Client: The target is a PD(D/E)XK endonuclease domain-containing protein.

Target sequence: MIYHDRGAASELFAASQFAGRGYQVYFPAMTQSKSDFIAEVDGVLKKVQVKTGCRFNPKYPHLLQIRLGGCGRTRYSKGYFDLLVIVKGTRMWVIPTDVVDITQCSMSFATENVSGRKLKVDLTQYEWRTQWPRL

Starting nanobody, numbered straight along the chain: QVQLQESGGGLVQPGGSLRLSCAASGSISSFDLMGWYRQVPGKERELVATIASNGTAIFADSARGRFTISRGNAKNTVYLQMNNLKPEDTAVYYCWSFSLRRGFAFTWGQGTQVTVSS

Predicted structure:
């Protein structure tokens, strides 16, 4: 398994996809090692948290896992951010945090329709097609 | 006025290799992201590979394991090494760049044809 957890690269990639859709993107003036951004979506400012998805179980290639906070150390409170963005390769999912529990240590997600098995969170409806806007 | 210039396209047989180059000109001296997308006529553009200023690369599943992306010593050039090429890799390949400066500027080139055929 090739590990591609590149926090800064995933954050830049996500920001570029929001910007490419015409949303304004704002980065914090006081830079942290992990930069989050704010996106203005249809006139509403949304706090965006970006996570890089990982495949931990090769038996289930459609399953991604992300860490939310420092598993057993610091956890997010409800409302800590508005959009959870997951990046894996050139695929990206944008998930409103009112449909997922961001207070848990980690989450596992299905990236494909999976016949005969139910997963806790199904990402297929939240996938953004990652391509640049027309010229 | 930034322009991107692609080179290195051409005709190659299945299993062969090509190296694409993209050089930025004009006033911009750094990019936050640079990369490649491709387009088969009549189909939508597909992101192939991206490299951040720190050298971190992101690949589409179709490219992973066969393609590598790197930045040149001048830091305004990007290379796409394409190995084990297949007929489905036939497309026009476009270089693109993204910068956070001055309101999130995108720039893309004119394209270079890659044809994989026996």
């Amino acid at each position: 398994m090739i590990y591609h957890d590149r926090g800064a690269a995933s954050e830049l990639f996500a920001a570029s996809q929001f910007a490419g859709r015409g949303y304004q993107v704002y980065f914090p003036a006081m830079t942290q090692s992990k930069s989050d951004f704010i996106a203005e979506v249809d006139g509403v400012l949304k706090k965006v948290q970006v996570k890089t998805g990982c495949r931990f179980n090769p038996k289930y290639p459609h399953l991604l896992q992300i860490r939310l906070g420092g598993c057993g150390r610091t956890r997010y409170s409800k409302g800590y951010f508005d959009l959870l963005v997951i990046v894996k390769g050139t695929r990206m999912w944008v998930i409103p945090t009112d449909v997922v529990d961001i207070t848990q240590c980690s989450m596992s997600f299905a990236t494909e329709n999976v016949s005969g098995r139910k997963l806790k969170v199904d990402l297929t409806q939240y996938e953004w097609r990652t391509q640049w806007p027309r010229l | 006025q930034v322009q991107l210039q692609e080179s290195g396209g051409g005709l190659v047989q299945p299993g062969g290799s090509l190296r694409l180059s993209c050089a930025a000109s004009g006033s911009i001296s750094s990019f936050d992201l640079m990369g490649w997308y491709r387009q088969v006529p009549g189909k939508e553009r597909e992101l192939v590979a991206t490299i951040a200023s720190n050298g971190t690369a992101i690949f589409a599943d179709s490219a992973r394991g066969r393609f590598t992306i790197s930045r040149g010593n001048a830091k305004n050039t990007v290379y796409l090494q394409m190995n084990n090429l297949k007929p489905e890799d036939t497309a026009v390949y476009y270089c693109w760049s993204f910068s956070l400066r001055r309101g999130f500027a995108f720039t893309w080139g004119q394209g270079t044809q890659v044809t994989v055929s026996s």

Consultant: Nothing here has been tested at the bench; every effect on binding is a model's prediction.

Client: First round: after isoleucine in place of Leu33, in CDR1, how well does this binder bind?

Consultant: Probably less well than before, so the starting design stays the best design so far. The binder's Leu33 rests against the target's Leu12, and with Ile33 the model no longer places that contact confidently. Both side chains are nonpolar and equal in size, so the likely issue is shape: isoleucine branches closer to the backbone.

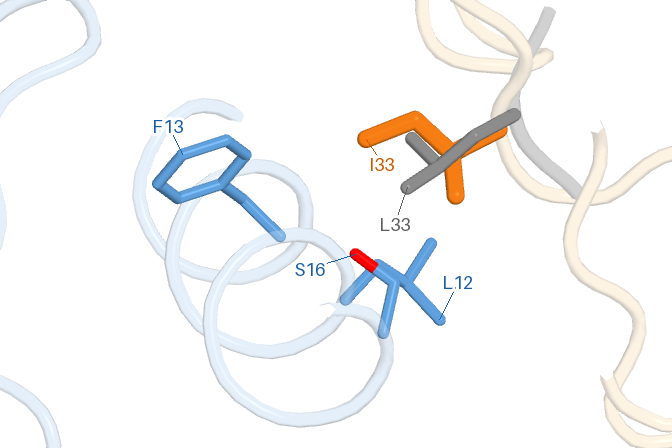
Isoleucine in place of the binder's Leu33, with the old side chain in gray, the new one in orange and the target's Leu12, Phe13 and Ser16 in blue. Dashes in these pictures mark polar contacts in a single prediction; only those that persist from model to model count as bonds in the text.

Client: Next, a double mutation: histidine in place of Leu33 and tyrosine in place of Trp96, in CDR3. If we swap in that variant, does the binder hold onto the target any differently?

Consultant: Yes, it is predicted to lose hold, by a wide margin, and the best design so far is unchanged. Leu33 touches the target's Leu12, while Trp96 has no steady target contact. With both changed, the model finds no placement it trusts. Polar histidine probably suits greasy Leu12 poorly, but the round can't separate the two mutations.

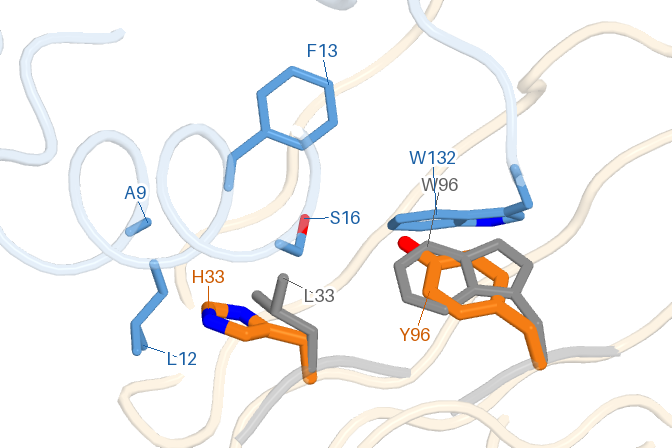
Histidine in place of Leu33 and tyrosine in place of Trp96, laid onto the earlier design's pose near the target's Leu12, Phe13 and Trp132.

Client: Does tryptophan in place of Phe98, in CDR3, make this binder stickier to the target?

Consultant: No, it is predicted to be far less sticky, and the mutation is not carried forward. The binder's Phe98 lies against Ser16 and Ala19 on a target helix. Trp98 leaves the model unsure how the two proteins meet. Tryptophan is larger, so it may be too bulky for the space phenylalanine fills.

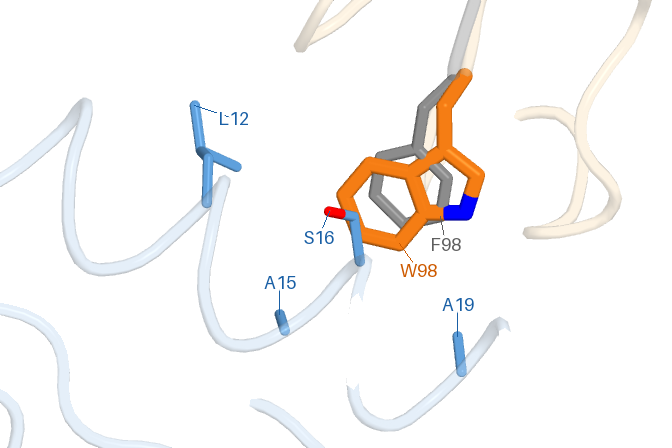
Tryptophan in place of the binder's Phe98, laid onto the earlier design's pose beside the target's Leu12, Ala15, Ser16 and Ala19.

Client: Back in CDR1, say whether tyrosine in place of Leu33 hurts or helps the binder's binding to the target.

Consultant: It hurts, by a large predicted margin, so Leu33 stays. Leucine's contact with the target's Leu12 is not confidently replaced by anything from Tyr33. Tyrosine is bigger and carries a polar hydroxyl, and either feature could be unwelcome where a compact, nonpolar side chain sits.

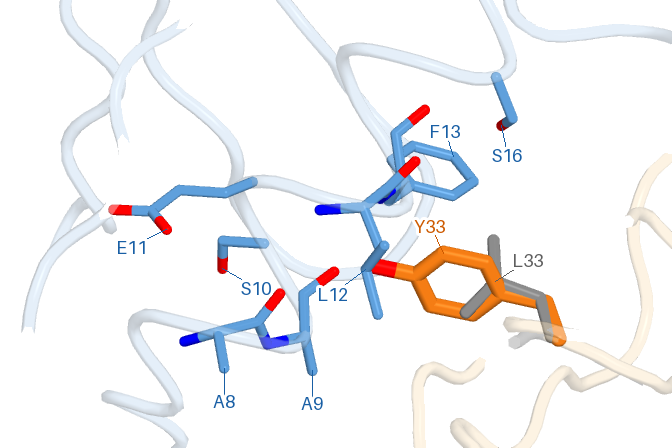
Tyrosine in place of the binder's Leu33, laid onto the earlier design's pose near the target's Ala9, Leu12, Phe13 and Ser16.

Client: Would you be able to tell me whether phenylalanine in place of Ile58, in CDR2, damages the interface between this binder and the target?

Consultant: No, it likely benefits binding, and this variant becomes the best design so far. Ile58 touches the target's Ala9, Phe13, Gly89 and Thr90. Phe58 keeps the first three and adds Ser10 and Val87, though it leaves Thr90. Nearby, the binder's Asn54 side chain now hydrogen-bonds to the backbone of Asp5, and Phe59 pairs backbone to backbone with Thr90. The larger aromatic ring probably covers this mostly nonpolar patch more fully.

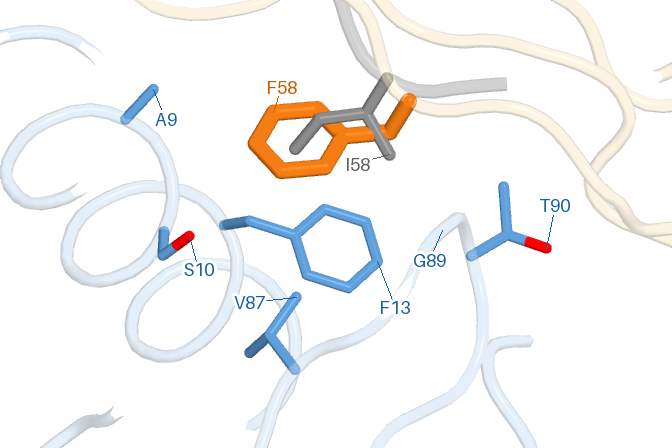
Phenylalanine in place of the binder's Ile58, beside the target's Ala9, Ser10, Phe13, Val87, Gly89 and Thr90.

Client: After isoleucine in place of Asp32, in CDR1, how well does this binder bind?

Consultant: Probably less well than before, so Asp32 is kept. Both Asp32 and Ile32 touch the target's Leu12. The variant even gains contacts from Leu33 to Phe13 and from Phe98 to Ala15, while Thr56 loses Arg6. The contacts don't really account for the drop; losing a polar side chain here may be part of it.

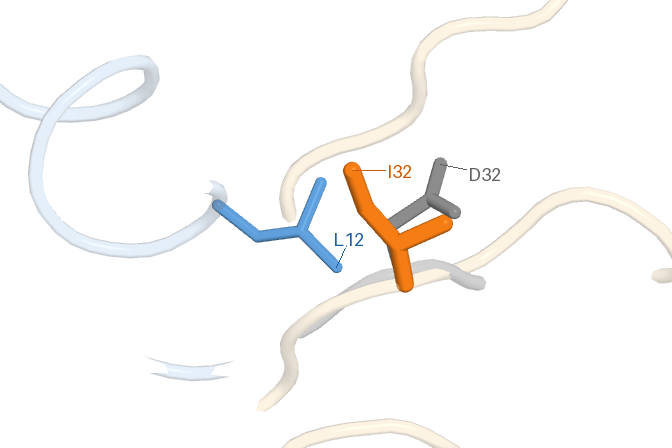
Isoleucine in place of the binder's Asp32, next to the target's Leu12.

Client: Now serine in place of Ala52, in CDR2, together with phenylalanine in place of Leu100, in CDR3. If we swap in that variant, does the binder hold on any differently?

Consultant: Yes, it is predicted to lose hold badly, and neither mutation is carried forward. Ala52 sits on the target's Ala9, and Leu100 on Leu12 and Phe27. Neither replacement gets a trustworthy placement. Serine adds polarity and phenylalanine adds bulk; either might disturb the fit, and the round doesn't say which matters.

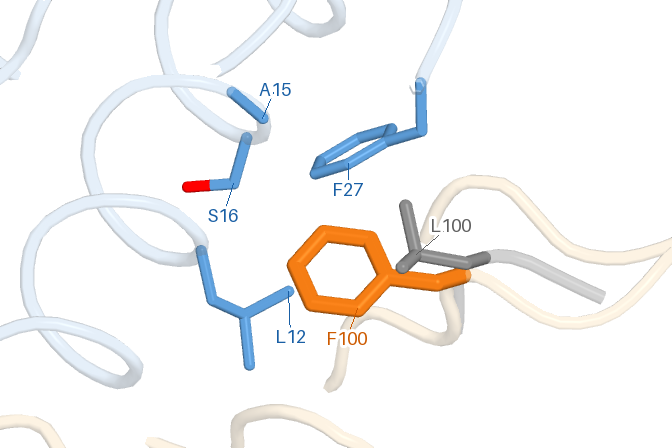
Phenylalanine in place of the binder's Leu100, laid onto the earlier design's pose near the target's Leu12, Ala15, Ser16 and Phe27.

Client: Does glycine in place of Phe58, combined with histidine in place of Leu100, make this binder stickier to the target?

Consultant: No, it is predicted to be about equally sticky, so the best design so far stands. Gly58 has no side chain to fill the patch and only grazes Gly89 and Thr90. His100 keeps the target's Phe27 but gives up Leu12, and Phe98 loses Ala19. In return, Leu33 reaches Phe13, Glu44 meets Arg129 and Leu47 meets Trp132. Those gains may offset the losses, but the contacts don't settle it.

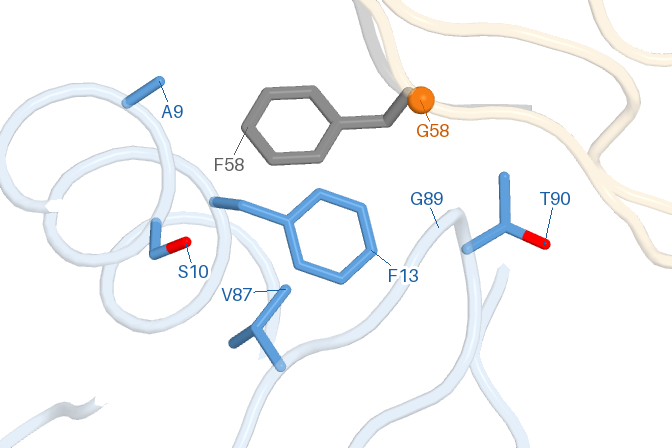
Glycine in place of the binder's Phe58, beside the target's Ala9, Ser10, Phe13, Val87, Gly89 and Thr90.

Client: Staying in CDR2, say whether valine in place of Thr50 with alanine in place of Phe58 hurts or helps the binder's binding to the target.

Consultant: It hurts, by a large predicted margin, and both residues stay as they were. Thr50 makes only light contact with the target's Phe13, whereas Phe58 covers Ala9, Ser10, Phe13, Val87 and Gly89. The model can't confidently dock the double variant. Alanine is too small to cover what phenylalanine does, which may contribute, but the mutations aren't tested apart here.

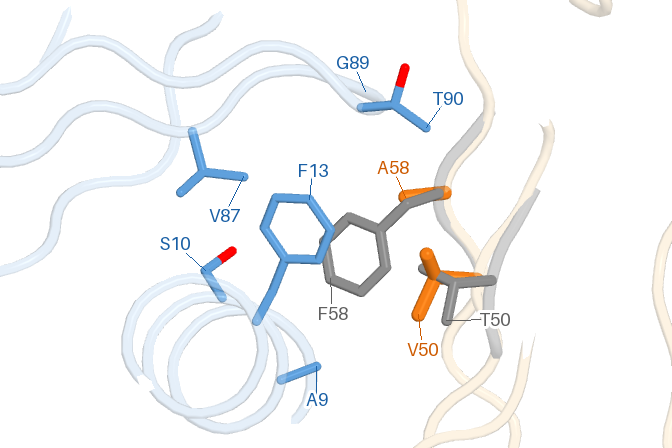
Valine in place of Thr50 and alanine in place of Phe58, laid onto the earlier design's pose near the target's Ala9, Phe13, Val87 and Gly89.

Client: Would you be able to tell me whether isoleucine in place of Thr50 damages the interface between this binder and the target?

Consultant: No, binding likely holds at about the same level, so the best design so far keeps Thr50. Ile50 rests more firmly on the target's Phe13, as a larger nonpolar side chain might. But Phe58 loses its own contact with Phe13, so the gain looks like a trade. Elsewhere, Glu44 touches Pro133 and Arg45 pairs backbone to backbone with Trp132.

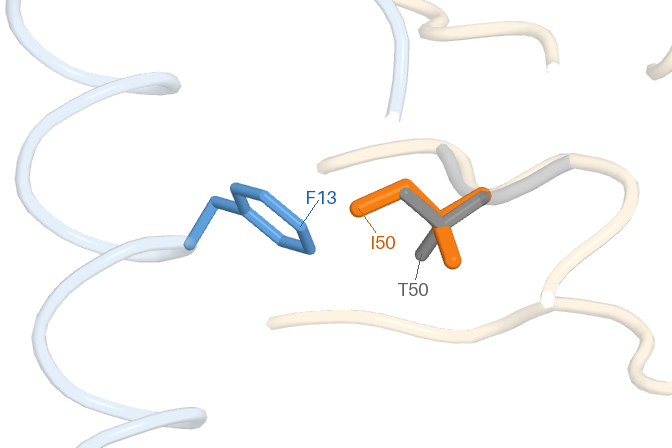
Isoleucine in place of the binder's Thr50, next to the target's Phe13.

Client: After valine in place of Thr56, in CDR2, how well does this binder bind?

Consultant: Probably better than before, and this becomes the best design so far, carrying Phe58 and Val56. Thr56 touches the target's Arg6 and Ala9; Val56 keeps both and adds Asp5. Valine is close to threonine in size but lacks the hydroxyl, which may suit contact with Ala9. The gain comes even though the binder's Tyr37 and Trp108 both lose Trp132.

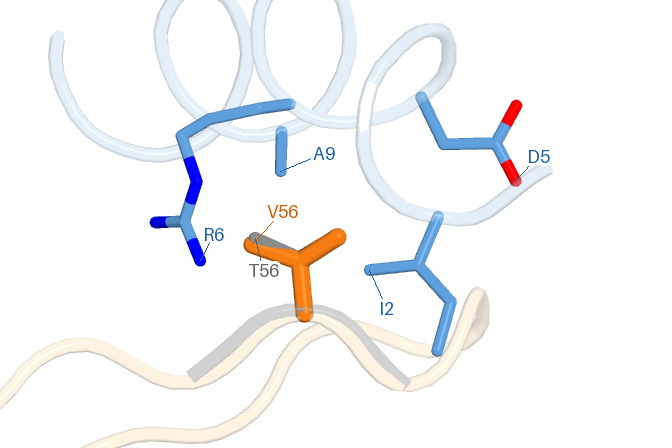
Valine in place of the binder's Thr56, beside the target's Ile2, Asp5, Arg6 and Ala9.

Client: Two CDR3 mutations next: arginine in place of Gly103 and isoleucine in place of Phe106. If we swap in that variant, does the binder hold onto the target any differently?

Consultant: Yes, it is predicted to hold on better, and both mutations join the best design so far. The contacts don't explain why. Arg103, like Gly103, has no steady target contact. Ile106 keeps Ala19 but drops Ser16 and Gly20, and Phe104 loses Ala19, Val25 and Phe27. The gains are small: Ala52 touches Ala9, and Phe98 reaches Ala15. Credit belongs to the pair, not to either mutation alone.

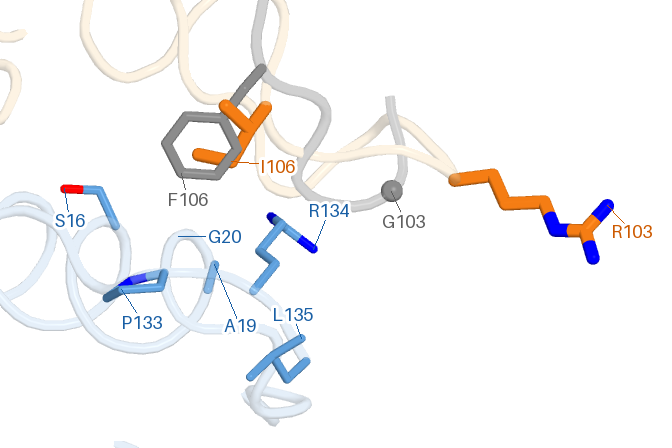
Arginine in place of Gly103 and isoleucine in place of Phe106, near the target's Ser16, Ala19, Gly20 and Pro133.

Client: Does serine in place of Asp32 make this binder stickier to the target?

Consultant: No, it is predicted to be about equally sticky, so Asp32 remains. Ser32 only brushes the target's Leu12, but Phe98 now touches that leucine too. Serine is polar but uncharged, so the negative charge itself is probably not essential here.

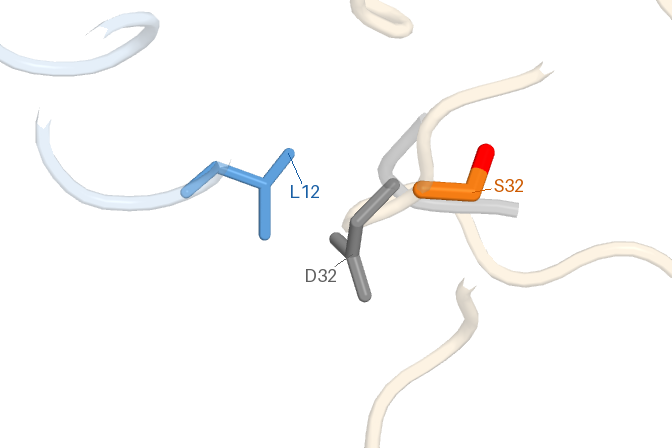
Serine in place of the binder's Asp32, next to the target's Leu12.

Client: Say whether tyrosine in place of Gly55 with glutamate in place of Phe59, both in CDR2, hurts or helps the binder's binding to the target.

Consultant: It hurts, by a large predicted margin, and neither is carried forward. Gly55 lightly touches the target's His4, and Phe59 pairs with Thr90 through the backbone. With the double variant, the model has no dependable placement for either residue. Added bulk at 55 or a new charge at 59 could be responsible; the round can't tell them apart.

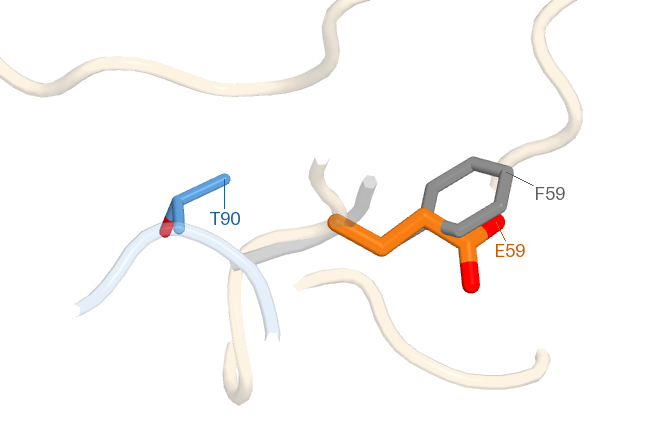
Glutamate in place of the binder's Phe59, laid onto the earlier design's pose near the target's Thr90.

Client: Would you be able to tell me whether threonine in place of Phe98 damages the interface between this binder and the target?

Consultant: Yes, binding likely suffers, so Phe98 stays. Phe98 spans the target's Ala15, Ser16 and Ala19; Thr98 leaves all three and touches Trp132 instead. Leu100 picks up Ala15 and Ser16, and Phe104 picks up Ala19, but Tyr37 loses its hydrogen bond to Gln17. Threonine is probably too small to do phenylalanine's job.

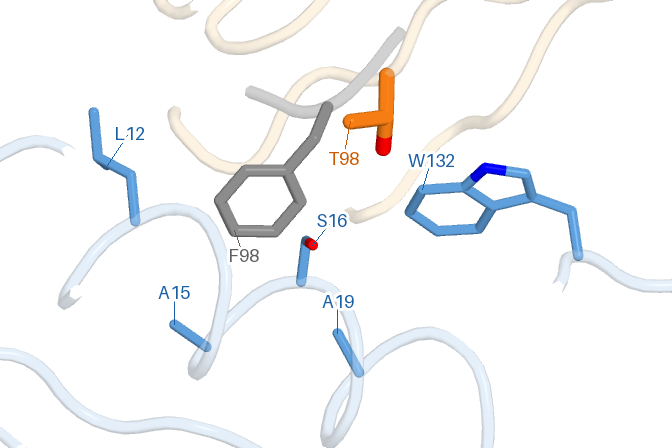
Threonine in place of the binder's Phe98, near the target's Ala15, Ser16, Ala19 and Trp132.

Client: After valine in place of Leu100, how well does this binder bind?

Consultant: Probably about as well as before, so Leu100 is kept. Both side chains rest on the target's Phe27, though Phe98 loses Ala19 in the variant. Valine is slightly smaller but still nonpolar, which may be why little changes.

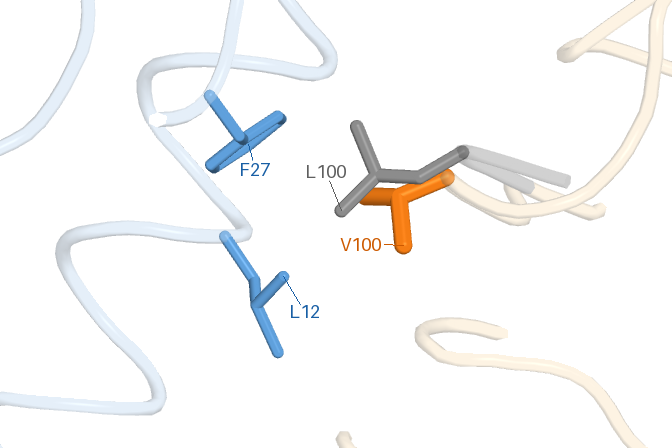
Valine in place of the binder's Leu100, near the target's Leu12 and Phe27.

Client: And isoleucine in place of Phe58: if we swap in that variant, does the binder hold on any differently?

Consultant: Yes, it is predicted to lose hold by a wide margin, so Phe58 stays. Ile58 keeps the target's Phe13 and Gly89 and touches Thr90, but gives up Ala9, Ser10 and Val87. Thr50 also loses Phe13, and Phe59 loses its backbone pairing with Thr90. Isoleucine probably covers less of the patch than the larger aromatic ring.

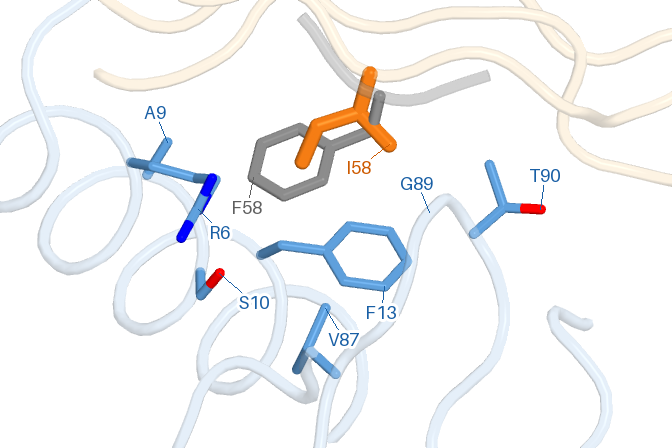
Isoleucine in place of the binder's Phe58, beside the target's Ala9, Ser10, Phe13, Val87, Gly89 and Thr90.

Client: Which design comes out on top?

Consultant: The one with Val56, Phe58, Arg103 and Ile106, predicted to bind far better than the starting nanobody.

Final sequence: QVQLQESGGGLVQPGGSLRLSCAASGSISSFDLMGWYRQVPGKERELVATIASNGVAFFADSARGRFTISRGNAKNTVYLQMNNLKPEDTAVYYCWSFSLRRRFAITWGQGTQVTVSS

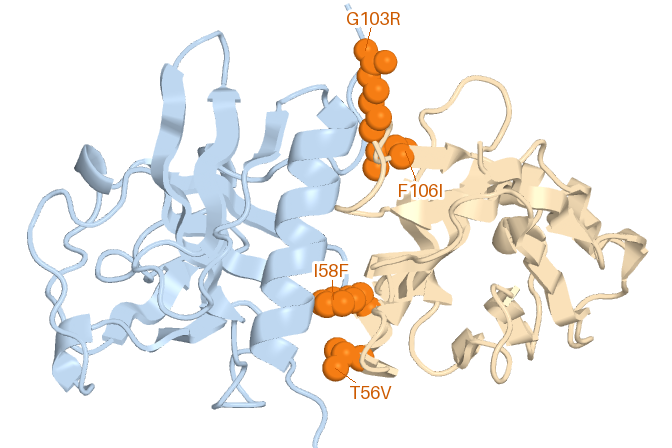
The whole final complex, with the target in pale blue, the binder in pale orange and the side chains that differ from the start as orange spheres.

Client: So what does this target want from a binder?

Consultant: The predictions favor a mostly nonpolar surface against the helix residues from Arg6 to Ala19 and the nearby Val87 to Thr90 stretch. At 58, phenylalanine beats isoleucine in both direct comparisons, though glycine paired with His100 scores no worse, so the aromatic ring isn't strictly required. At 56, valine is favored over threonine.

At 33, keep leucine: isoleucine and tyrosine each lose ground alone. At 98, keep phenylalanine, since tryptophan and threonine both do worse. Position 100 tolerates valine, while phenylalanine there fails only alongside Ser52, so its own effect is open. At 32, aspartate or serine is favored over isoleucine. At 50, threonine and isoleucine look equivalent.

Arg103 and Ile106 are favored as a pair. Glu44's salt bridge with the target's Arg129 and Asn54's hydrogen bonds to His4 and Asp5 look worth keeping, though neither residue is tested by mutation. Avoid swapping Leu33 or Phe98 for something bulkier, and be wary of combining Tyr55 with Glu59.